# Design review: a nanobody against a Bacillaceae acyl-CoA thioester hydrolase

Target, the hydrolase: MHKTTSRIQIRYGETDQMGVVYHANYVIYLEIGRTDFLASLGFKYNEMEESGYVSPVLSIDVHYKKALRYGDTATVYTWLEAYDGLKMTYGYTIVNENGETAVAAKSVHLCVTREGFRPVRVRTAFPELNKAYKLVLEGDA

Starting nanobody (VHH): EVQLVESGGGLVQTGDSLRLSCAASGSDSPFFVMAWFRQAPGKQRELVARVYLRGLTFYADFAKVRFTISRDTAKQTVYLQMSSLRPEDTAVYYCAVIENPNYYWGQGTQVTVSS

The site centred on two helical stretches of the target, Asp36 to Leu41 and Glu128 to Gly139, together with loop residues His2, Gly42 and Phe43 and strand residues Thr4 and Thr5. The starting binder's CDR1 met target His2 and Leu41, its CDR2 spanned both helices, and its CDR3 reached target Ser40 and the strand.

Numbering is sequential along each chain and follows no antibody scheme. All structures and outcomes were computed rather than measured, so real binding may differ.

## 1. Phe32→Ser/Asn100→His

Binder Phe32 rested against target His2 and Leu41, while binder Asn100 touched target Thr4 and hydrogen-bonded to Thr5. The variant's predicted affinity came out far behind that of the starting design, which was kept. No reliable complex emerged, possibly because a nonpolar contact and the strand hydrogen bonds were disturbed together.

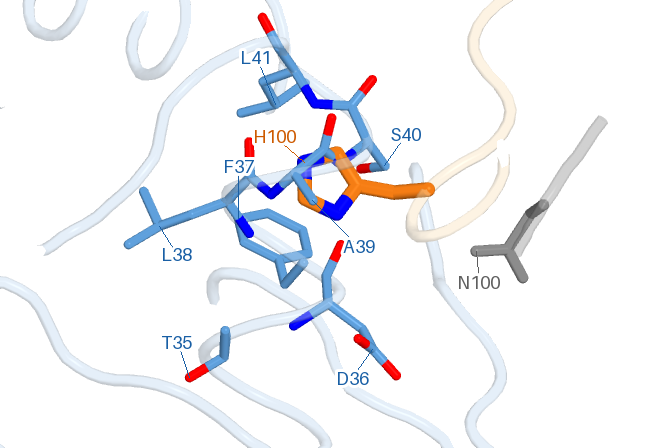
Asn100→His laid onto the earlier pose near target Asp36 to Leu41, with the old side chain gray, the new one orange and target residues blue. Dashes in these pictures mark polar contacts in a single prediction; the text goes by what most predictions agree on, which may be fewer bonds.

## 2. Phe32→Met/Arg54→Lys

Binder Phe32 lay on target His2 and Leu41, and binder Arg54 on target Leu135. The mutations left the nanobody a stronger predicted binder, and this became the working design. Met32 still touched target His2, and Lys54 target Leu135. Binder Val33 and Phe58 reached target Leu41 and Lys131 respectively, while binder Arg50 traded contact with target Phe43 for a salt bridge to Glu128. Slimmer side chains may have let the loops settle closer.

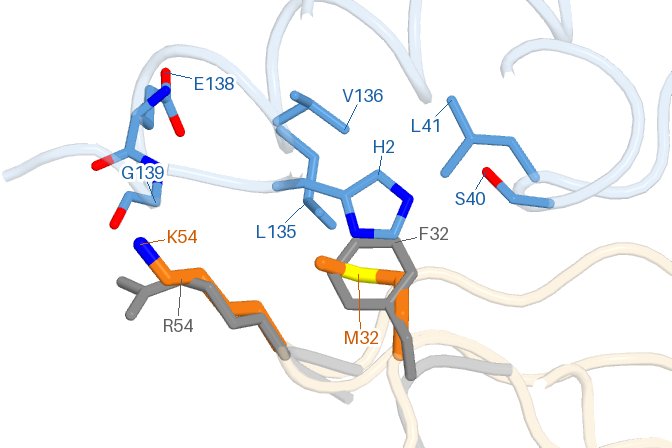
Phe32→Met/Arg54→Lys beside target His2, Leu41 and Leu135.

## 3. Arg50→Asn/Tyr52→Arg

Binder Arg50 bonded to the target's Gly42 backbone and Glu128, while binder Tyr52 hydrogen-bonded to the target's Leu41 backbone and touched Ala132. The mutations appeared to impair modelled binding severely and were dropped. The binder could not be placed with certainty. Asparagine lacks arginine's reach and charge, and arginine probably replaced the aromatic ring poorly.

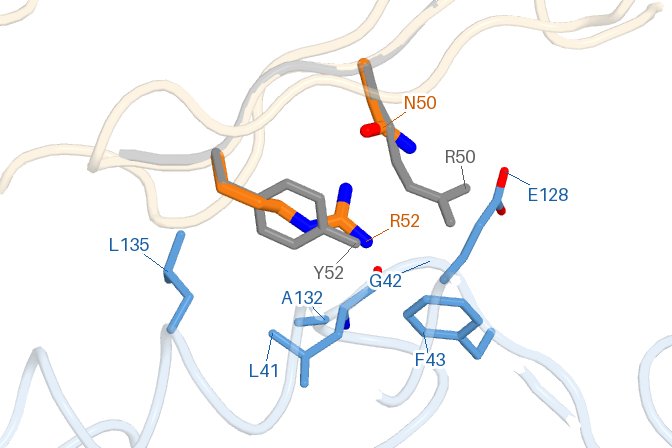
Arg50→Asn/Tyr52→Arg overlaid on the earlier pose, near target Leu41, Gly42 and Glu128.

## 4. Lys54→Tyr/Leu56→Glu

Both original residues leaned on target Leu135, and binder Leu56 also met target Lys131. In computed affinity, the variant fell far behind the working design and was discarded. Its position on the target was unresolved. A carboxylate may have been costly beside the target's leucine, or the tyrosine too bulky.

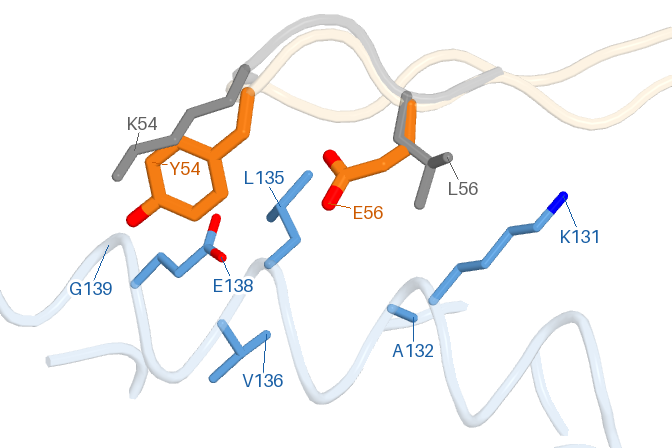
Lys54→Tyr/Leu56→Glu on the earlier pose, near target Lys131, Ala132 and Leu135.

## 5. Asn100→Asp/Pro101→Thr

Binder Asn100 now only grazed target Thr4 and Thr5, and binder Pro101 sat against target Asp36. These mutations produced a much weaker predicted binder and were not kept. No dependable arrangement was found. Repulsion between the new aspartate and target Asp36 was one possible cause, and an altered loop shape another.

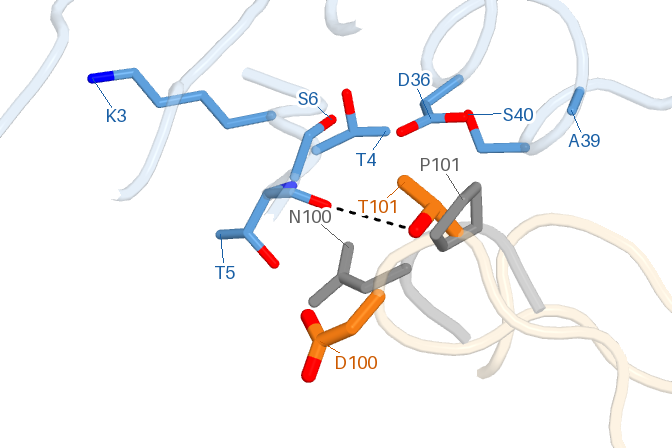
Asn100→Asp/Pro101→Thr beside target Thr4, Thr5 and Asp36.

## 6. Arg50→Lys/Tyr52→Asn

Binder Arg50 and Tyr52 held the target backbone at Gly42 and Leu41, with the arginine also paired to target Glu128. Replacing them was predicted to impair binding greatly, so both stayed. The variant had no convincing binding mode. Retaining a positive charge was not enough here, perhaps because lysine lacks arginine's broad hydrogen-bonding head and asparagine lacks tyrosine's ring.

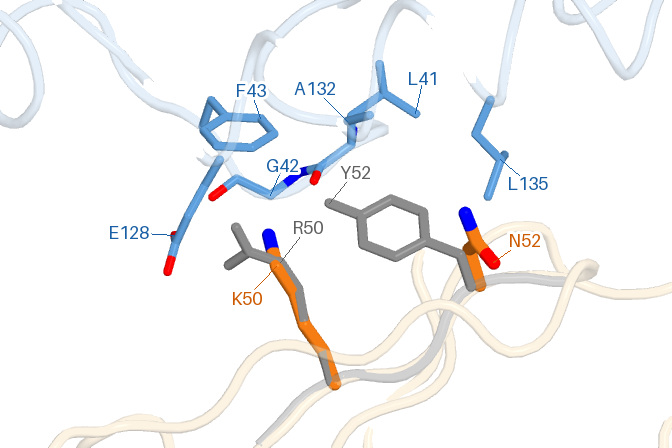
Arg50→Lys/Tyr52→Asn superimposed on the earlier pose, near target Leu41, Gly42 and Glu128.

## 7. Ile98→His/Pro101→Ser

In CDR3, Ile98 touched target Ser40 and Pro101 touched target Asp36. The variant's expected affinity came out ahead, making it the working design. His98 spread across target Asp36, Ala39 and Ser40, and Ser101 hydrogen-bonded to that aspartate. Binder Arg50 regained target Phe43, and binder Lys54 reached target Asp140. Serine can donate a hydrogen bond where proline cannot, which may have helped, as may histidine's wider contact.

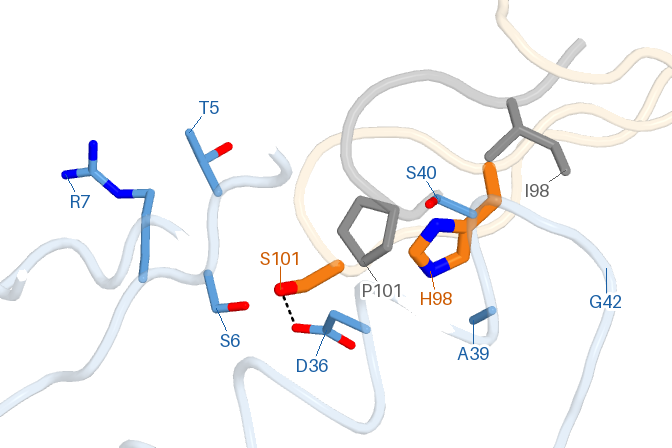
Ile98→His/Pro101→Ser beside target Asp36, Ala39 and Ser40.

## 8. Met32→Phe/Ser101→Val

Binder Met32 contacted target His2 and Val136, and binder Ser101 bonded to target Asp36. The mutations left a far weaker binder in the prediction and were set aside. No trustworthy complex formed. Phenylalanine had been accommodated at the start, so suspicion leaned toward valine, which is branched and lacks a hydroxyl, though it was not tested alone.

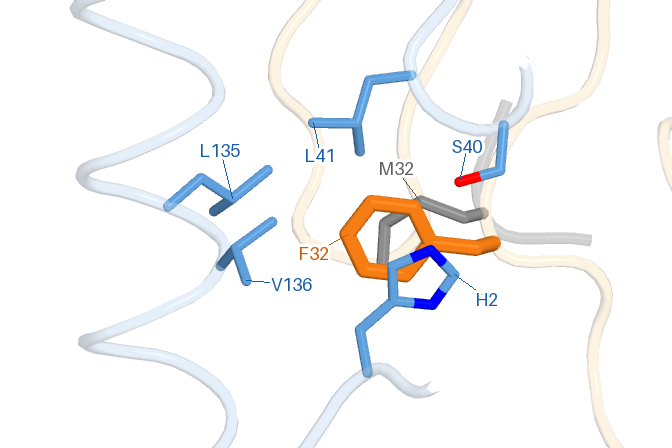
Met32→Phe beside target His2, Leu41 and Val136.

## 9. Phe58→Tyr/His98→Ile

Binder Phe58 lay against target Glu128, and binder His98 against target Asp36, Ala39 and Ser40. The pair appeared to improve modelled binding and was carried forward. Tyr58 kept target Glu128, while Ile98 touched only target Ser40. Binder Asn100 engaged target Thr4 and Thr5, hydrogen-bonding to the latter's backbone. That hold on the strand may have outweighed losing the hydrogen bond to target Asp36 and the contacts with target Phe43 and Asp140.

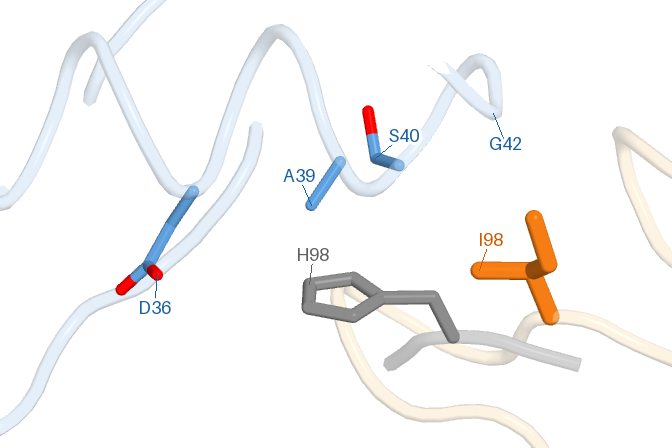
His98→Ile beside target Asp36, Ala39 and Ser40.

## 10. Arg50→Tyr/Tyr103→Phe

Binder Arg50 hydrogen-bonded to the backbone of target Gly42, which binder Tyr103 merely brushed. Predicted affinity dropped far below that of the working design, which stood. The variant could not be positioned reliably. Given how little position 103 touched, losing arginine's long, charged donor seemed the likelier cause.

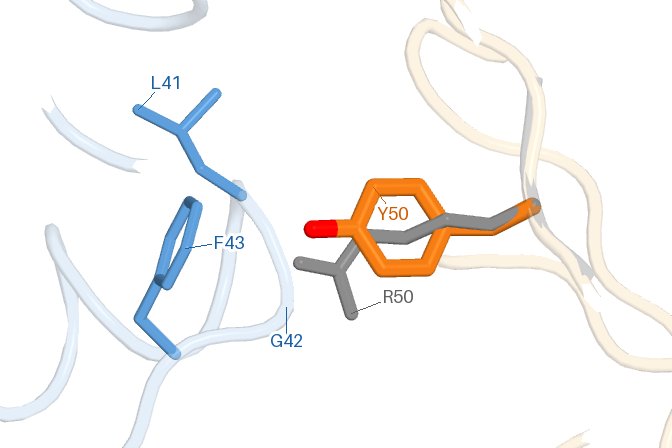
Arg50→Tyr laid onto the earlier pose, near target Leu41, Gly42 and Phe43.

## 11. Ile98→Val/Ser101→Gly

Binder Ile98 and Ser101 rested on target Ser40 and Asp36 respectively. Trimming both gave a much weaker computed binder, which was dropped. Val98 touched target Ala39 and Ser40, but Gly101 only skimmed target Thr5 and Asp36. Binder Asn100 lost target Thr4 and its bond to the Thr5 backbone. The smaller side chains, along with glycine's flexibility, may have loosened CDR3.

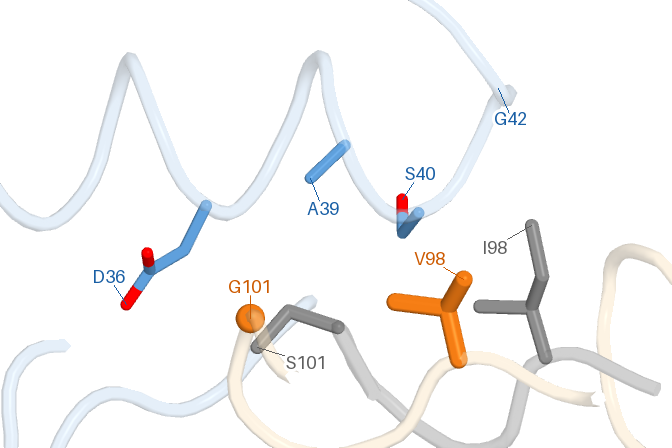
Ile98→Val/Ser101→Gly beside target Asp36, Ala39 and Ser40.

## 12. Tyr58→Phe/Tyr103→Trp

Binder Tyr58 contacted target Glu128, and binder Tyr103 grazed target Gly42. The mutations were predicted to improve binding and entered the working design. Phe58 met target Glu128 and Lys131, while Trp103 remained marginal. Binder Arg50 recovered its salt bridge to target Glu128, although binder Asn100 lost target Thr4. Removing the hydroxyl may have favored that bridge; the contacts did not explain any contribution from tryptophan.

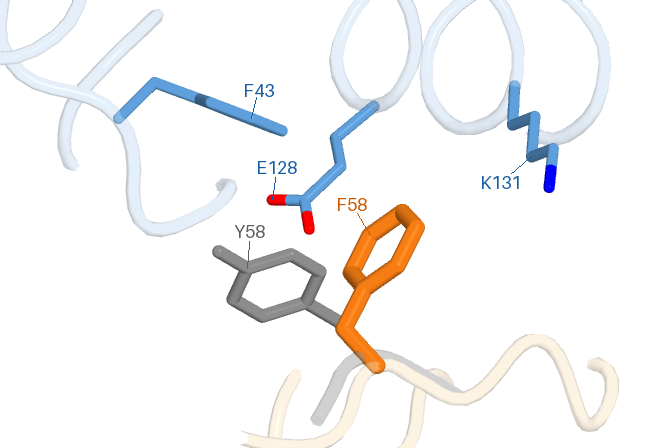
Tyr58→Phe beside target Phe43, Glu128 and Lys131.

## 13. Val33→Phe/Arg50→Thr

Binder Val33 touched target Leu41, and binder Arg50 linked target Gly42 and Glu128. Set against the working design, the variant came out far behind in expected affinity and was rejected. No credible placement emerged. Threonine was probably too short to make that link, and phenylalanine may have crowded the target's leucine.

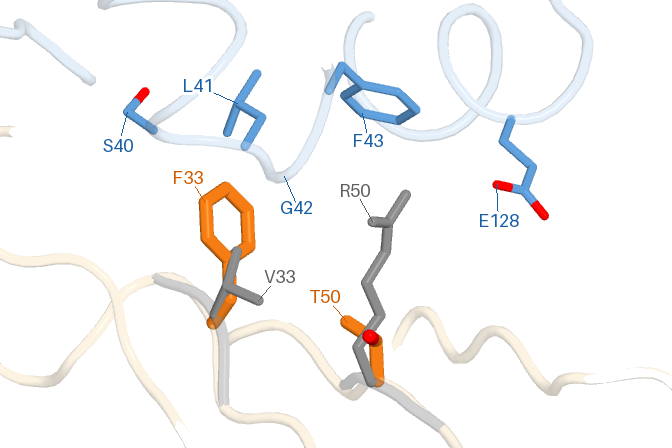
Val33→Phe/Arg50→Thr on the earlier pose, near target Leu41, Gly42 and Glu128.

## 14. Leu56→Met/Asn100→Tyr

Binder Leu56 covered target Lys131, Ala132 and Leu135, and binder Asn100 hydrogen-bonded to target Thr5. The mutations made a much poorer predicted binder and were not retained. Met56 kept the same partners, but Tyr100 scarcely reached the threonine. Binder Arg50 lost target Gly42, while binder Tyr52 gained target Leu135. A bulky ring in place of the small amide may have shifted the interface.

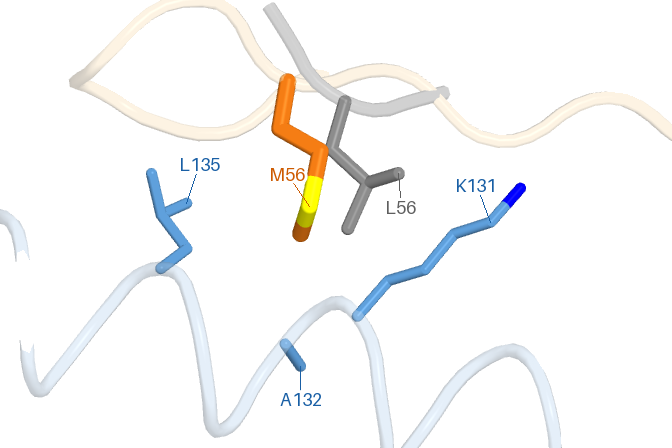
Leu56→Met beside target Lys131, Ala132 and Leu135.

## 15. Tyr52→Phe/Phe58→Tyr

Binder Tyr52 bonded to the target's Leu41 backbone, and binder Phe58 lay on target Glu128 and Lys131. The swap appeared to impair computed binding sharply and was discarded. Phe52 still touched target Leu41 and Ala132 but made no hydrogen bond, Tyr58 lost target Lys131, and binder Asn100 stopped bonding to target Thr5. Since design 9 had tolerated Tyr58, the hydroxyl missing at position 52 was the likelier cause.

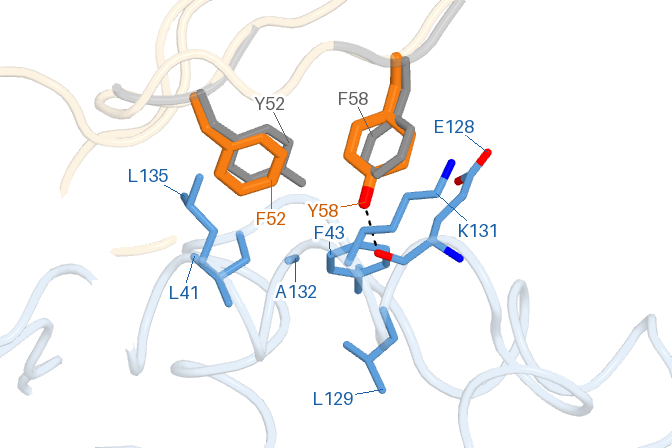
Tyr52→Phe/Phe58→Tyr beside target Leu41, Glu128, Lys131 and Ala132.

## 16. Phe58→Tyr/Ile98→Asn

Binder Phe58 met target Glu128 and Lys131, and binder Ile98 met target Ser40. Modelled affinity fell far short of the working design's, so neither mutation was kept. Asn98 retained its partner, and binder Ser101 and Trp103 gained bonds to the target backbone at Thr5 and Ala39. However, Tyr58 lost target Lys131, binder Arg50 its salt bridge, and binder Asn100 its bond to the strand backbone. The new bonds apparently did not compensate.

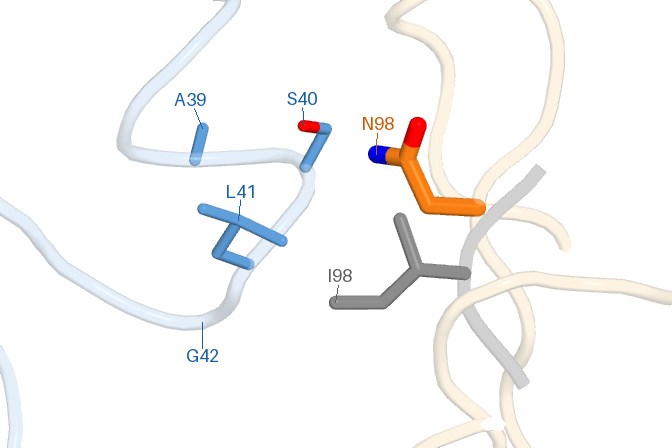
Ile98→Asn beside target Ala39, Ser40 and Leu41.

## 17. Lys54→Leu/Leu56→Asn

Binder Lys54 and Leu56 shared target Leu135, with Leu56 also covering target Lys131 and Ala132. The mutations left a far weaker predicted binder and were abandoned. The complex was too uncertain to interpret. As in design 4, a polar residue at position 56 may have suited this patch poorly, but both designs also removed the charge at 54.

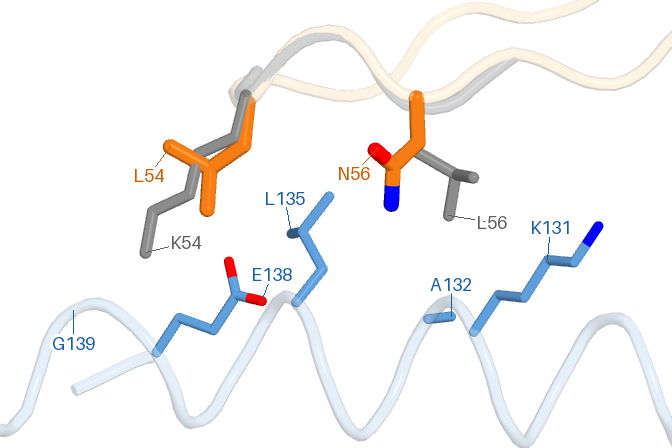
Lys54→Leu/Leu56→Asn overlaid on the earlier pose, near target Lys131, Ala132 and Leu135.

## 18. Leu56→Ile/Phe58→Leu

Together, binder Leu56 and Phe58 covered target Glu128, Lys131, Ala132 and Leu135. The mutations appeared to impair modelled binding heavily and were not adopted. Ile56 kept only target Leu135 and Leu58 only target Glu128, while binder Asn100 lost its hydrogen bonds to target Thr5. Both replacements were nonpolar, suggesting that shape and reach mattered along this helix.

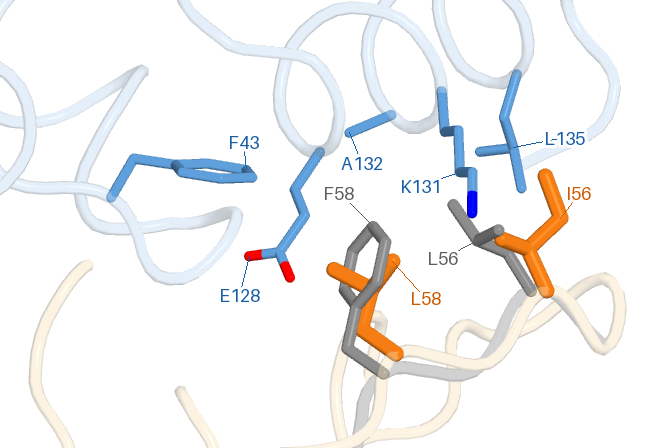
Leu56→Ile/Phe58→Leu beside target Glu128, Lys131, Ala132 and Leu135.

## What this target wants from a binder

Design 12 was the best overall, with predicted binding far better than at the start. It carried Phe32→Met/Arg54→Lys/Pro101→Ser/Tyr103→Trp.

Final sequence: EVQLVESGGGLVQTGDSLRLSCAASGSDSPFMVMAWFRQAPGKQRELVARVYLKGLTFYADFAKVRFTISRDTAKQTVYLQMSSLRPEDTAVYYCAVIENSNWYWGQGTQVTVSS

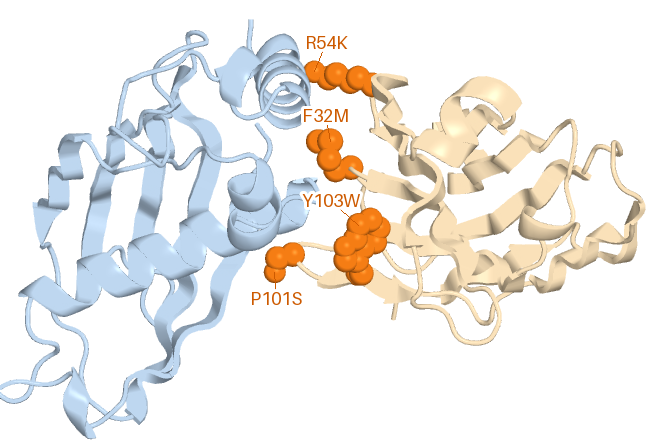
The whole final complex, with the target pale blue, the binder pale orange and side chains that differ from the start as orange spheres.

Mutations always came in pairs, so preferences at single positions remain inferences. In CDR2, the predictions favored Arg50 to link the target's Gly42 backbone with Glu128, and Tyr52 to supply both a ring and a hydrogen bond at target Leu41. Along the target helix from Glu128 to Leu135, they favored a long basic side chain at binder position 54, leucine at 56 and an aromatic ring at 58.

In CDR1, they favored nonpolar Met32 and small Val33 around target Leu41. In CDR3, they favored Ile98 against target Ser40 (histidine was also accommodated), the Asn100 amide at target Thr5, and small, polar Ser101 beside target Asp36. The role of binder Trp103 remained unclear.

The predictions argued against replacing binder Arg50, Tyr52 or Asn100, even conservatively. They also disfavored designs with a polar or β-branched residue at 56, valine or asparagine at 98, or glycine or a β-branched residue at 101.